# Fitting a minibinder to a charged helix on an acetyltransferase

The site on this Burkholderiaceae acetyltransferase poses a problem of mixed chemistry. A helix and the loop leading into it present a small hydrophobic patch among charged side chains and backbone polar groups. A binder has to cover the patch while offering partners to the polar atoms it takes away from water.

Target sequence: MRGVRRLFWRKLLRLNDVHPTVLFGGYGDISRDFHAGEYVYVGPGCRINPGVRVGSYSLLGPNVQIVGNDHVFDLPGVPIIFSGRPAFRPTQIGKDVWIGAGATILCGTTIGDGAVIASGAVVTRDIEPFTVVGGVPARLIRRRFPILRDELIHRKMLEAPAVPGGYCAPMAARQEA

The starting design is a minibinder of 74 residues: SPPFADLSPAEQRALTREKYALARYFVRRFKAEAAEGPGPINEADRALIIEYMRGLARKIESQAFLNWFLRLLG

Co-folded model of the target and the binder:
Amino acid sequence: MRGVRRLFWRKLLRLNDVHPTVLFGGYGDISRDFHAGEYVYVGPGCRINPGVRVGSYSLLGPNVQIVGNDHVFDLPGVPIIFSGRPAFRPTQIGKDVWIGAGATILCGTTIGDGAVIASGAVVTRDIEPFTVVGGVPARLIRRRFPILRDELIHRKMLEAPAVPGGYCAPMAARQEA
Amino acid sequence: SPPFADLSPAEQRALTREKYALARYFVRRFKAEAAEGPGPINEADRALIIEYMRGLARKIESQAFLNWFLRLLG
Repeated sequence: MRGVRRLFWRKLLRLNDVHPTVLFGGYGDISRDFHAGEYVYVGPGCRINPGVRVGSYSLLGPNVQIVGNDHVFDLPGVPIIFSGRPAFRPTQIGKDVWIGAGATILCGTTIGDGAVIASGAVVTRDIEPFTVVGGVPARLIRRRFPILRDELIHRKMLEAPAVPGGYCAPMAARQEA
Repeated sequence: SPPFADLSPAEQRALTREKYALARYFVRRFKAEAAEGPGPINEADRALIIEYMRGLARKIESQAFLNWFLRLLG
């Protein structure tokens, strides 16, 4: 069943550079050059501009936007609509990154392995690996692993080839009286 | 990923700089935890850090990196 759903979304969205294990939660406006590694999940309603690469295990929540930085805006005497585009800069999202629902990522940034981006955050600068960030603009909240040993164990795991794991059960609707 | 020897010289330098930066980060974290902790440095944690750095040294094919790290760690 997962294999059929993966093929369906890859064909519908015309994505030729995503790993067969990638899961899509629904339709999105995703550039055809989008790259995603093993076991990536892309939630419904995402908007992903050209030049984005996502590492294995990463989880993009619903309505994540990877946009912006697509117009020159500092030419005196020239309106933005006529100023052209800045030099291309790839957007690189690492392995095992969690991007919360409704977050905005500015194109051309690098989000380090193991980072967590809080829901609704606006990321305008590179994010260090294994940090939790949030807010508008996003700022450091804390390290993901406060104990150094735990971070080392996790980094070593991410350096190994990706392997399948257990997916979460669907969230159960609660019965309210 | 390709072996280190197969990378371009520019790629080799970038990867080496990255691993040195990561090593300095871990030394800072380790020393900060040791200074703020209530007791002596955990030898199992020290051994784990050294083993991880040995892996990084193999990736950039550099014994000098490992020797430098061990001196920096103390």

All structures and binding outcomes here come from computation, and none has been measured.

Target L148 and L152 form the patch, with R143, R149, E151, R155, K156 and E159 around it. The binder's first helix meets the site through Y25, F26, R29 and E33, and its second through D45, L48, I49, Y52 and K59. Each variant is made from, and compared with, the current lead, which at first is the starting design.

## The first helix near target R143 and E151

R29E is predicted to impair binding severely. In the starting design, binder R29 forms a salt bridge with target E151, hydrogen-bonds to the backbone of P146 and rests against L148, although it also lies near the positive R143. Glutamate might suit R143, but it would probably repel E151 and cannot donate the backbone hydrogen bond. The variant has no reliable bound arrangement and is set aside.

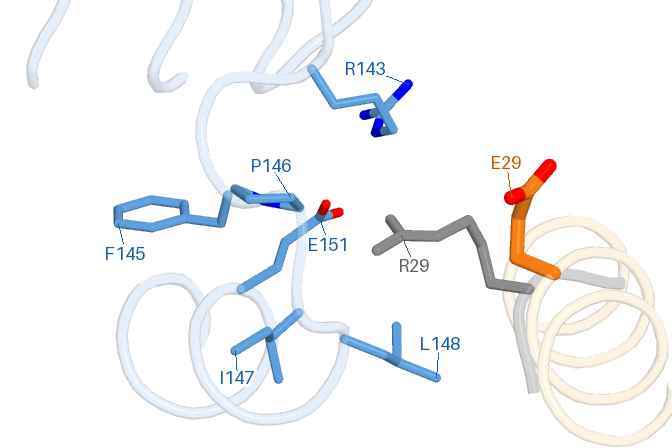
R29E is overlaid on the earlier design's pose near target R143, P146, L148 and E151, with the old side chain gray, the new one orange and target residues blue. In every panel, a dashed line is a polar contact in that particular model; a bond that most other predictions lack is treated as absent in the text.

With Y25Q, predicted binding is greatly improved. The binder's tyrosine lies against target R143 and E151 and hydrogen-bonds to both, whereas glutamine only grazes them. Elsewhere, binder L22 comes against target R155, and binder R29 loses its bond to the P146 backbone. Lost contacts do not readily explain a gain, but the ring may crowd this charged corner. This variant becomes the current lead.

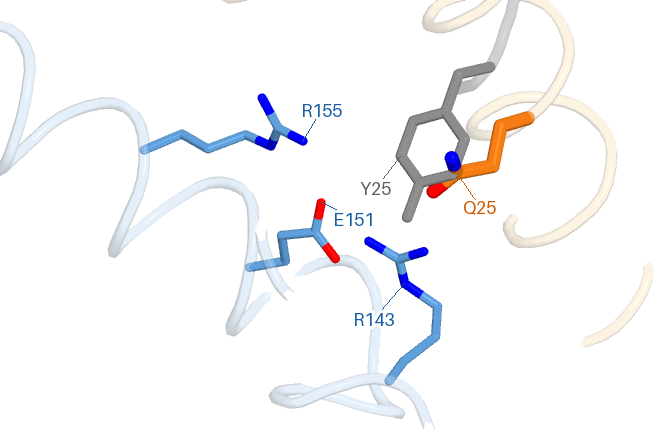
Y25Q is shown with target R143, E151 and R155.

## Along the target helix and its leading loop

The Y52M variant is predicted to bind more weakly. On the binder's second helix, Y52 spans target L152, R155, K156 and E159 and hydrogen-bonds to E159. Methionine keeps only the contacts with R155 and K156. Binder Q25 gains a bond to target R143, and binder E33 gains contact with L148, but these apparently cannot replace the broad ring and its hydroxyl. Tyrosine stays.

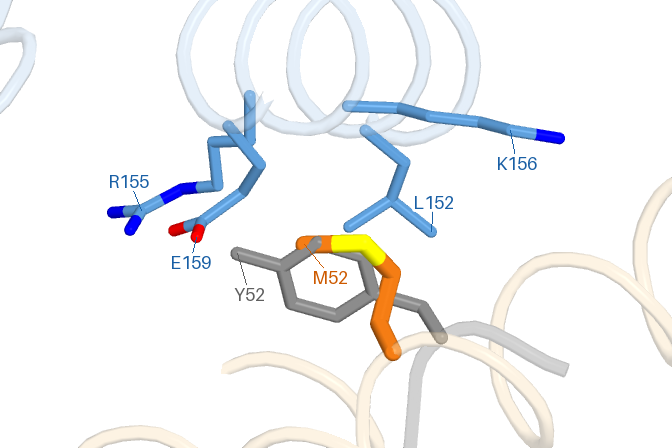
Y52M is shown with target L152, R155, K156 and E159.

Q25F sharply reduces predicted binding. Binder Q25 makes only light contact with target R143 and E151, yet with phenylalanine no dependable complex emerges. Both aromatic residues fare much worse than glutamine here, which suggests that a bulky ring fits poorly beside these charges, with or without a hydroxyl. The current lead keeps Q25.

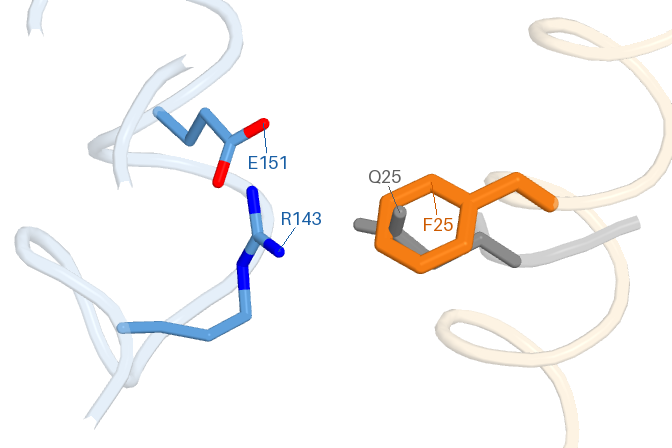
Q25F is shown beside target R143 and E151.

Predicted binding is greatly reduced by R29P. In the current lead, binder R29 lies against target R143 and L148, bonds to the F145 backbone and pairs with E151. Proline can supply neither polar interaction, and it also tends to disrupt a helix. The model cannot place this variant with confidence, so the two possible causes cannot be separated.

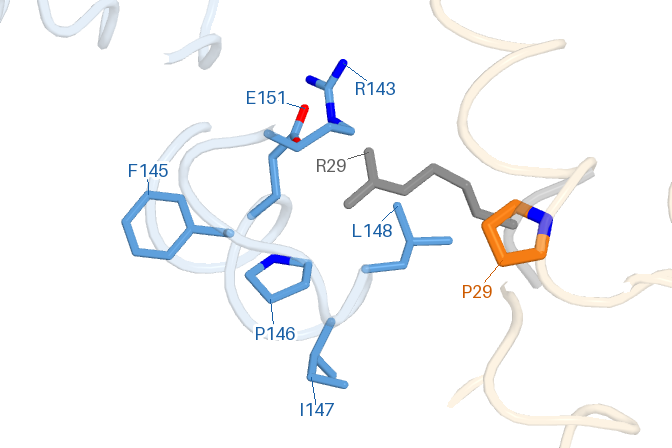
R29P is overlaid on the earlier pose near target R143, F145, L148 and E151.

F26Y is predicted to impair binding. Binder F26 covers target L148, L152 and R155. Tyrosine keeps those contacts and adds hydrogen bonds to E151 and R155, while binder Q25 gains a bond to R143 and binder Y52 loses its packing against E159. The contacts alone do not explain the decline. Possibly the hydroxyl fails to repay the cost of displacing water from charged groups, and phenylalanine is retained.

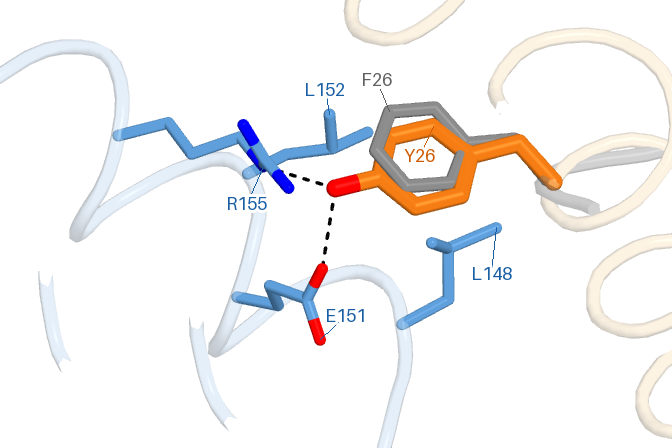
F26Y is shown among target L148, E151, L152 and R155.

The E33L variant is predicted to bind far more weakly. Binder E33 hydrogen-bonds to the backbone of target L148, where the target helix begins. Backbone NH groups in a helix's first turn lack their usual partners, so a carboxylate suits them well. Leucine cannot accept such a bond, which may be why the variant has no convincing bound position.

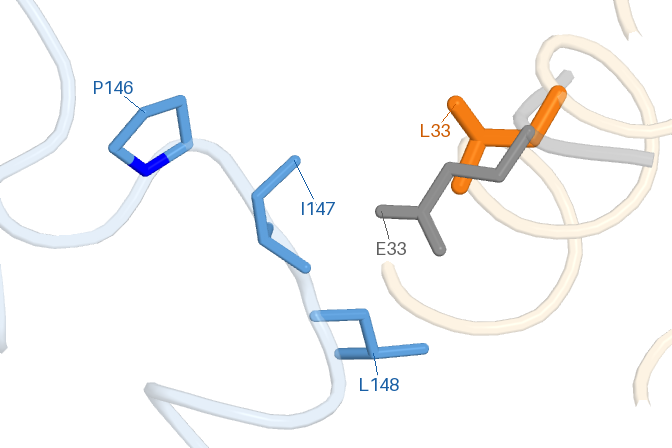
E33L is overlaid on the earlier pose beside target P146, I147 and L148.

R29E, now made in the design carrying Q25, again causes a large drop in predicted binding. The arginine's links to target E151 and the F145 backbone are removed, and no trustworthy complex results. The preference for arginine over glutamate thus holds with either tyrosine or glutamine at binder position 25.

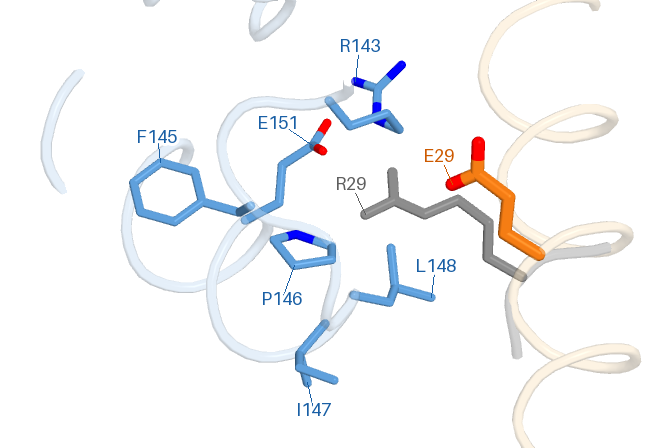
R29E is overlaid on the current lead's pose near target R143, F145, L148 and E151.

## The two ends of the site

K59R leaves predicted binding essentially unchanged. Binder K59 forms a salt bridge with target E159, while arginine makes no lasting target contact. That particular bridge therefore seems dispensable, at least when the positive charge remains. The current lead keeps its lysine.

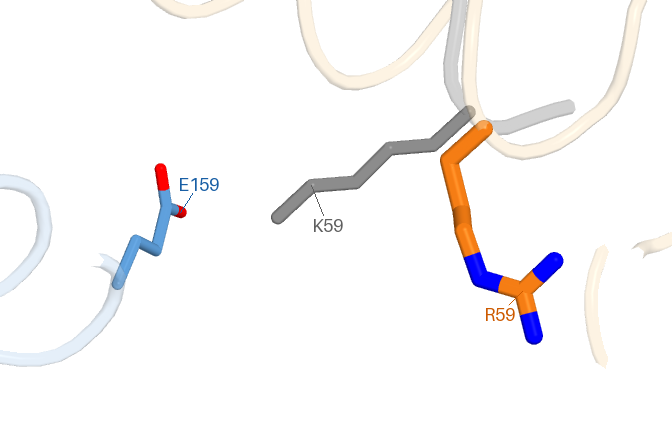
K59R is shown with target E159.

At the other end of the site, E33I is predicted to impair binding severely. Isoleucine cannot reproduce the glutamate's bond to the target L148 backbone, and the binder's placement becomes uncertain. Two differently shaped hydrophobic residues now give the same result, pointing to the lost hydrogen-bond acceptor as the likely cause.

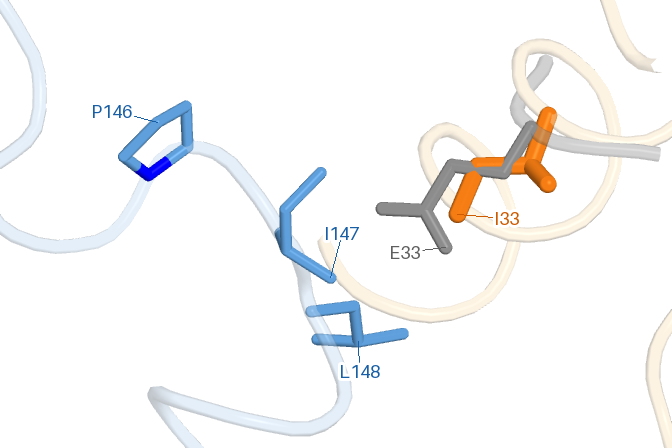
E33I is overlaid on the earlier pose beside target P146, I147 and L148.

With R29F, predicted binding is greatly reduced. A ring could in principle cover target L148, but it cannot pair with E151 or bond to the F145 backbone as arginine does, and no reliable complex is found. The similar results for glutamate, proline and phenylalanine suggest that binder position 29 depends on arginine's combination of reach, charge and hydrogen-bond donors.

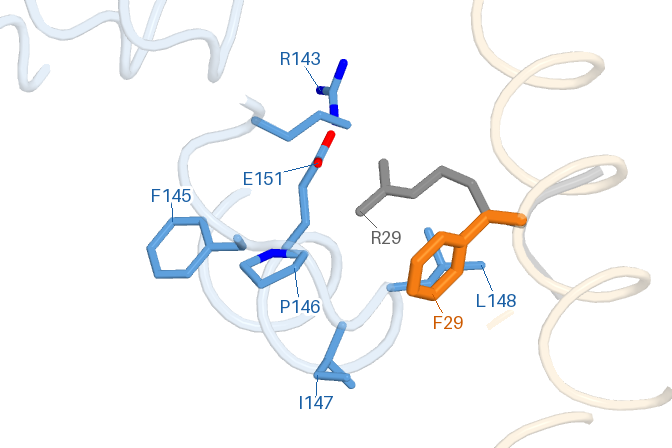
R29F is overlaid on the earlier pose near target R143, F145, L148 and E151.

## The hydrophobic patch

The I49L variant is predicted to bind more tightly. In the current lead, binder I49 touches target L148 and L152, whereas leucine touches only L152. Binder F26 gains contact with target E151, and binder Y52 loses its packing against E159. These shifts give no clear explanation, though leucine favors helices more than isoleucine does and may let its neighbors settle better. The current lead now carries Y25Q+I49L.

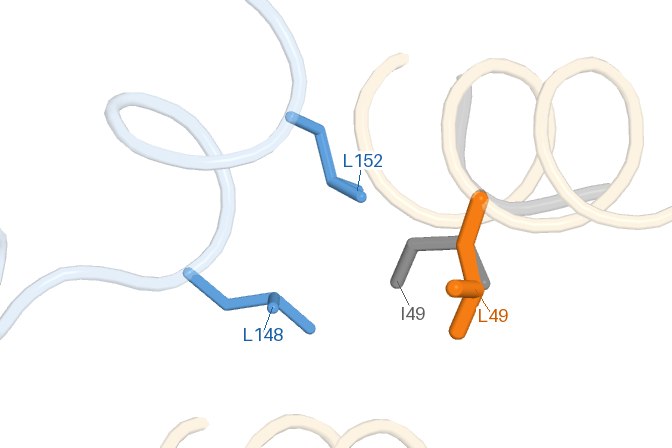
I49L is shown with target L148 and L152.

F26A reduces predicted binding. The binder's ring reaches target L148, E151, L152 and R155, but alanine reaches only L148. Binder L49 picks up contact with L148, while binder L48 loses L152. The small side chain probably leaves the center of the interface underfilled. Together with F26Y, this suggests that the position suits a large, wholly nonpolar side chain, and F26 stays.

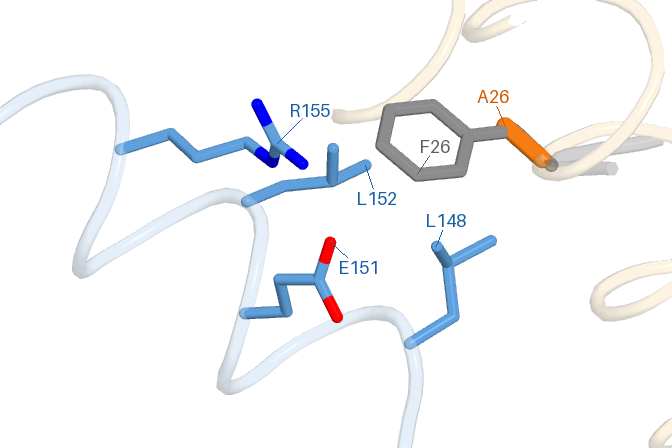
F26A is shown among target L148, E151, L152 and R155.

## The rim near target R155 and E159

L22E is predicted to impair binding. Binder L22 leans on target R155, and glutamate turns that contact into a salt bridge. However, binder F26 loses contact with E151, and binder Y52 loses its hydrogen bond to E159. An ion pair at the rim competes with water and may be worth less than the interactions it disturbs. The edit is not carried forward.

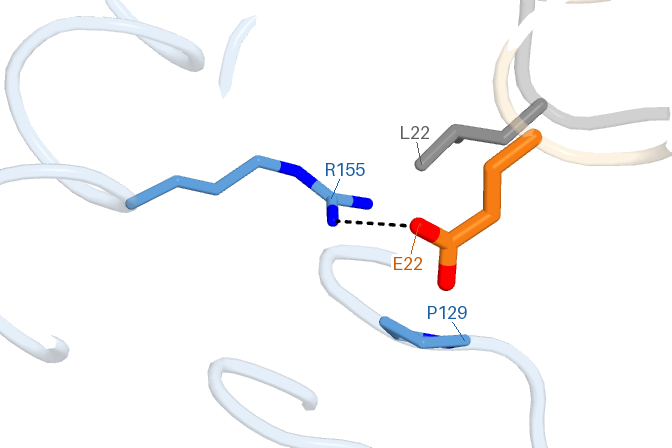
L22E is shown with target P129 and R155.

The K59L variant is predicted to bind more weakly. The salt bridge to target E159 disappears, and leucine makes no persistent contact in its place. Since arginine also loses the bridge without a penalty, the likelier cause is the loss of positive charge or polar character at this position. K59 is kept.

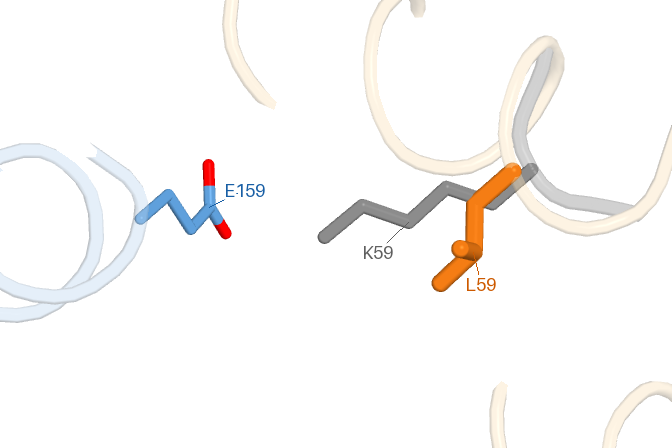
K59L is shown beside target E159.

With L56Q, predicted binding is improved. Binder L56 has no stable contact with the target, whereas glutamine hydrogen-bonds to E159. Its amide plausibly suits this acidic edge well enough to outweigh the accompanying loss of contact between binder L22 and target R155. This variant becomes the current lead.

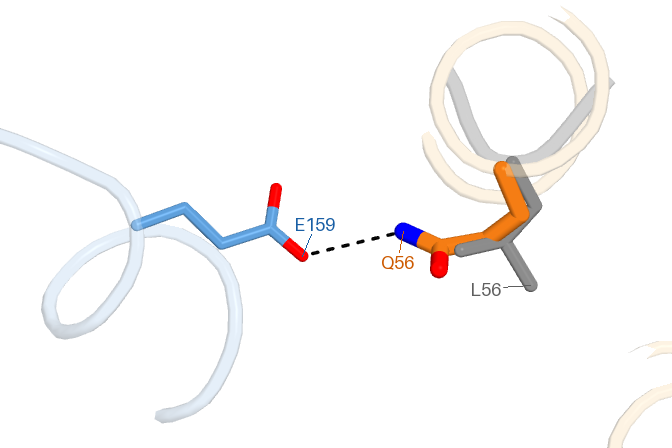
L56Q is shown with target E159.

## What this target wants from a binder

The best design overall carries Y25Q+I49L+L56Q and is predicted to bind far more tightly than the starting design, with a confidently modelled interface.

Final sequence: SPPFADLSPAEQRALTREKYALARQFVRRFKAEAAEGPGPINEADRALLIEYMRGQARKIESQAFLNWFLRLLG

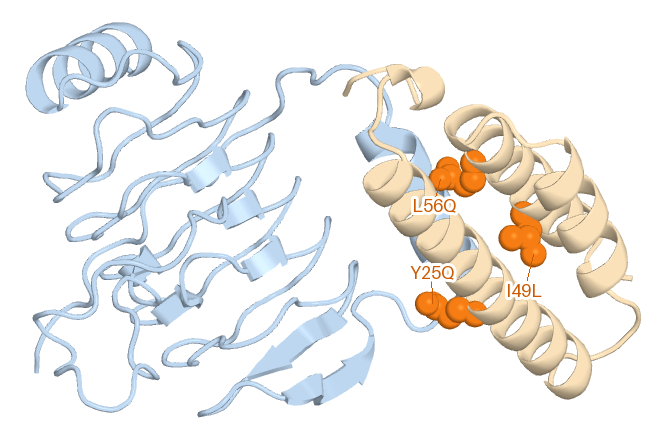
The final complex is shown with the target pale blue, the binder pale orange and the side chains of Y25Q+I49L+L56Q as orange spheres.

The predictions favor a nonpolar center over target L148 and L152, with phenylalanine at binder position 26 and leucine at 49. Beside them, tyrosine at 52 supplies both a broad surface and a hydrogen bond to target E159. Binder L48 adds packing, and binder D45 and E51 pair with target R149 and K156 respectively, though no variant tests these three.

Where the target loop joins the helix, the predictions strongly favor specific polar partners. Binder R29 serves target E151 and the loop backbone, binder E33 accepts a bond from the L148 backbone, and binder Q25 fits beside R143. Near target E159, they favor glutamine at binder position 56 and either lysine or arginine at 59.

The largest predicted penalties come from replacing R29, making position 33 hydrophobic or placing an aromatic ring at 25. Smaller ones follow alanine or tyrosine at 26, methionine at 52, glutamate at 22 and leucine at 59. An added hydrogen bond or salt bridge does not by itself improve predicted binding, so each is best judged together with what it displaces.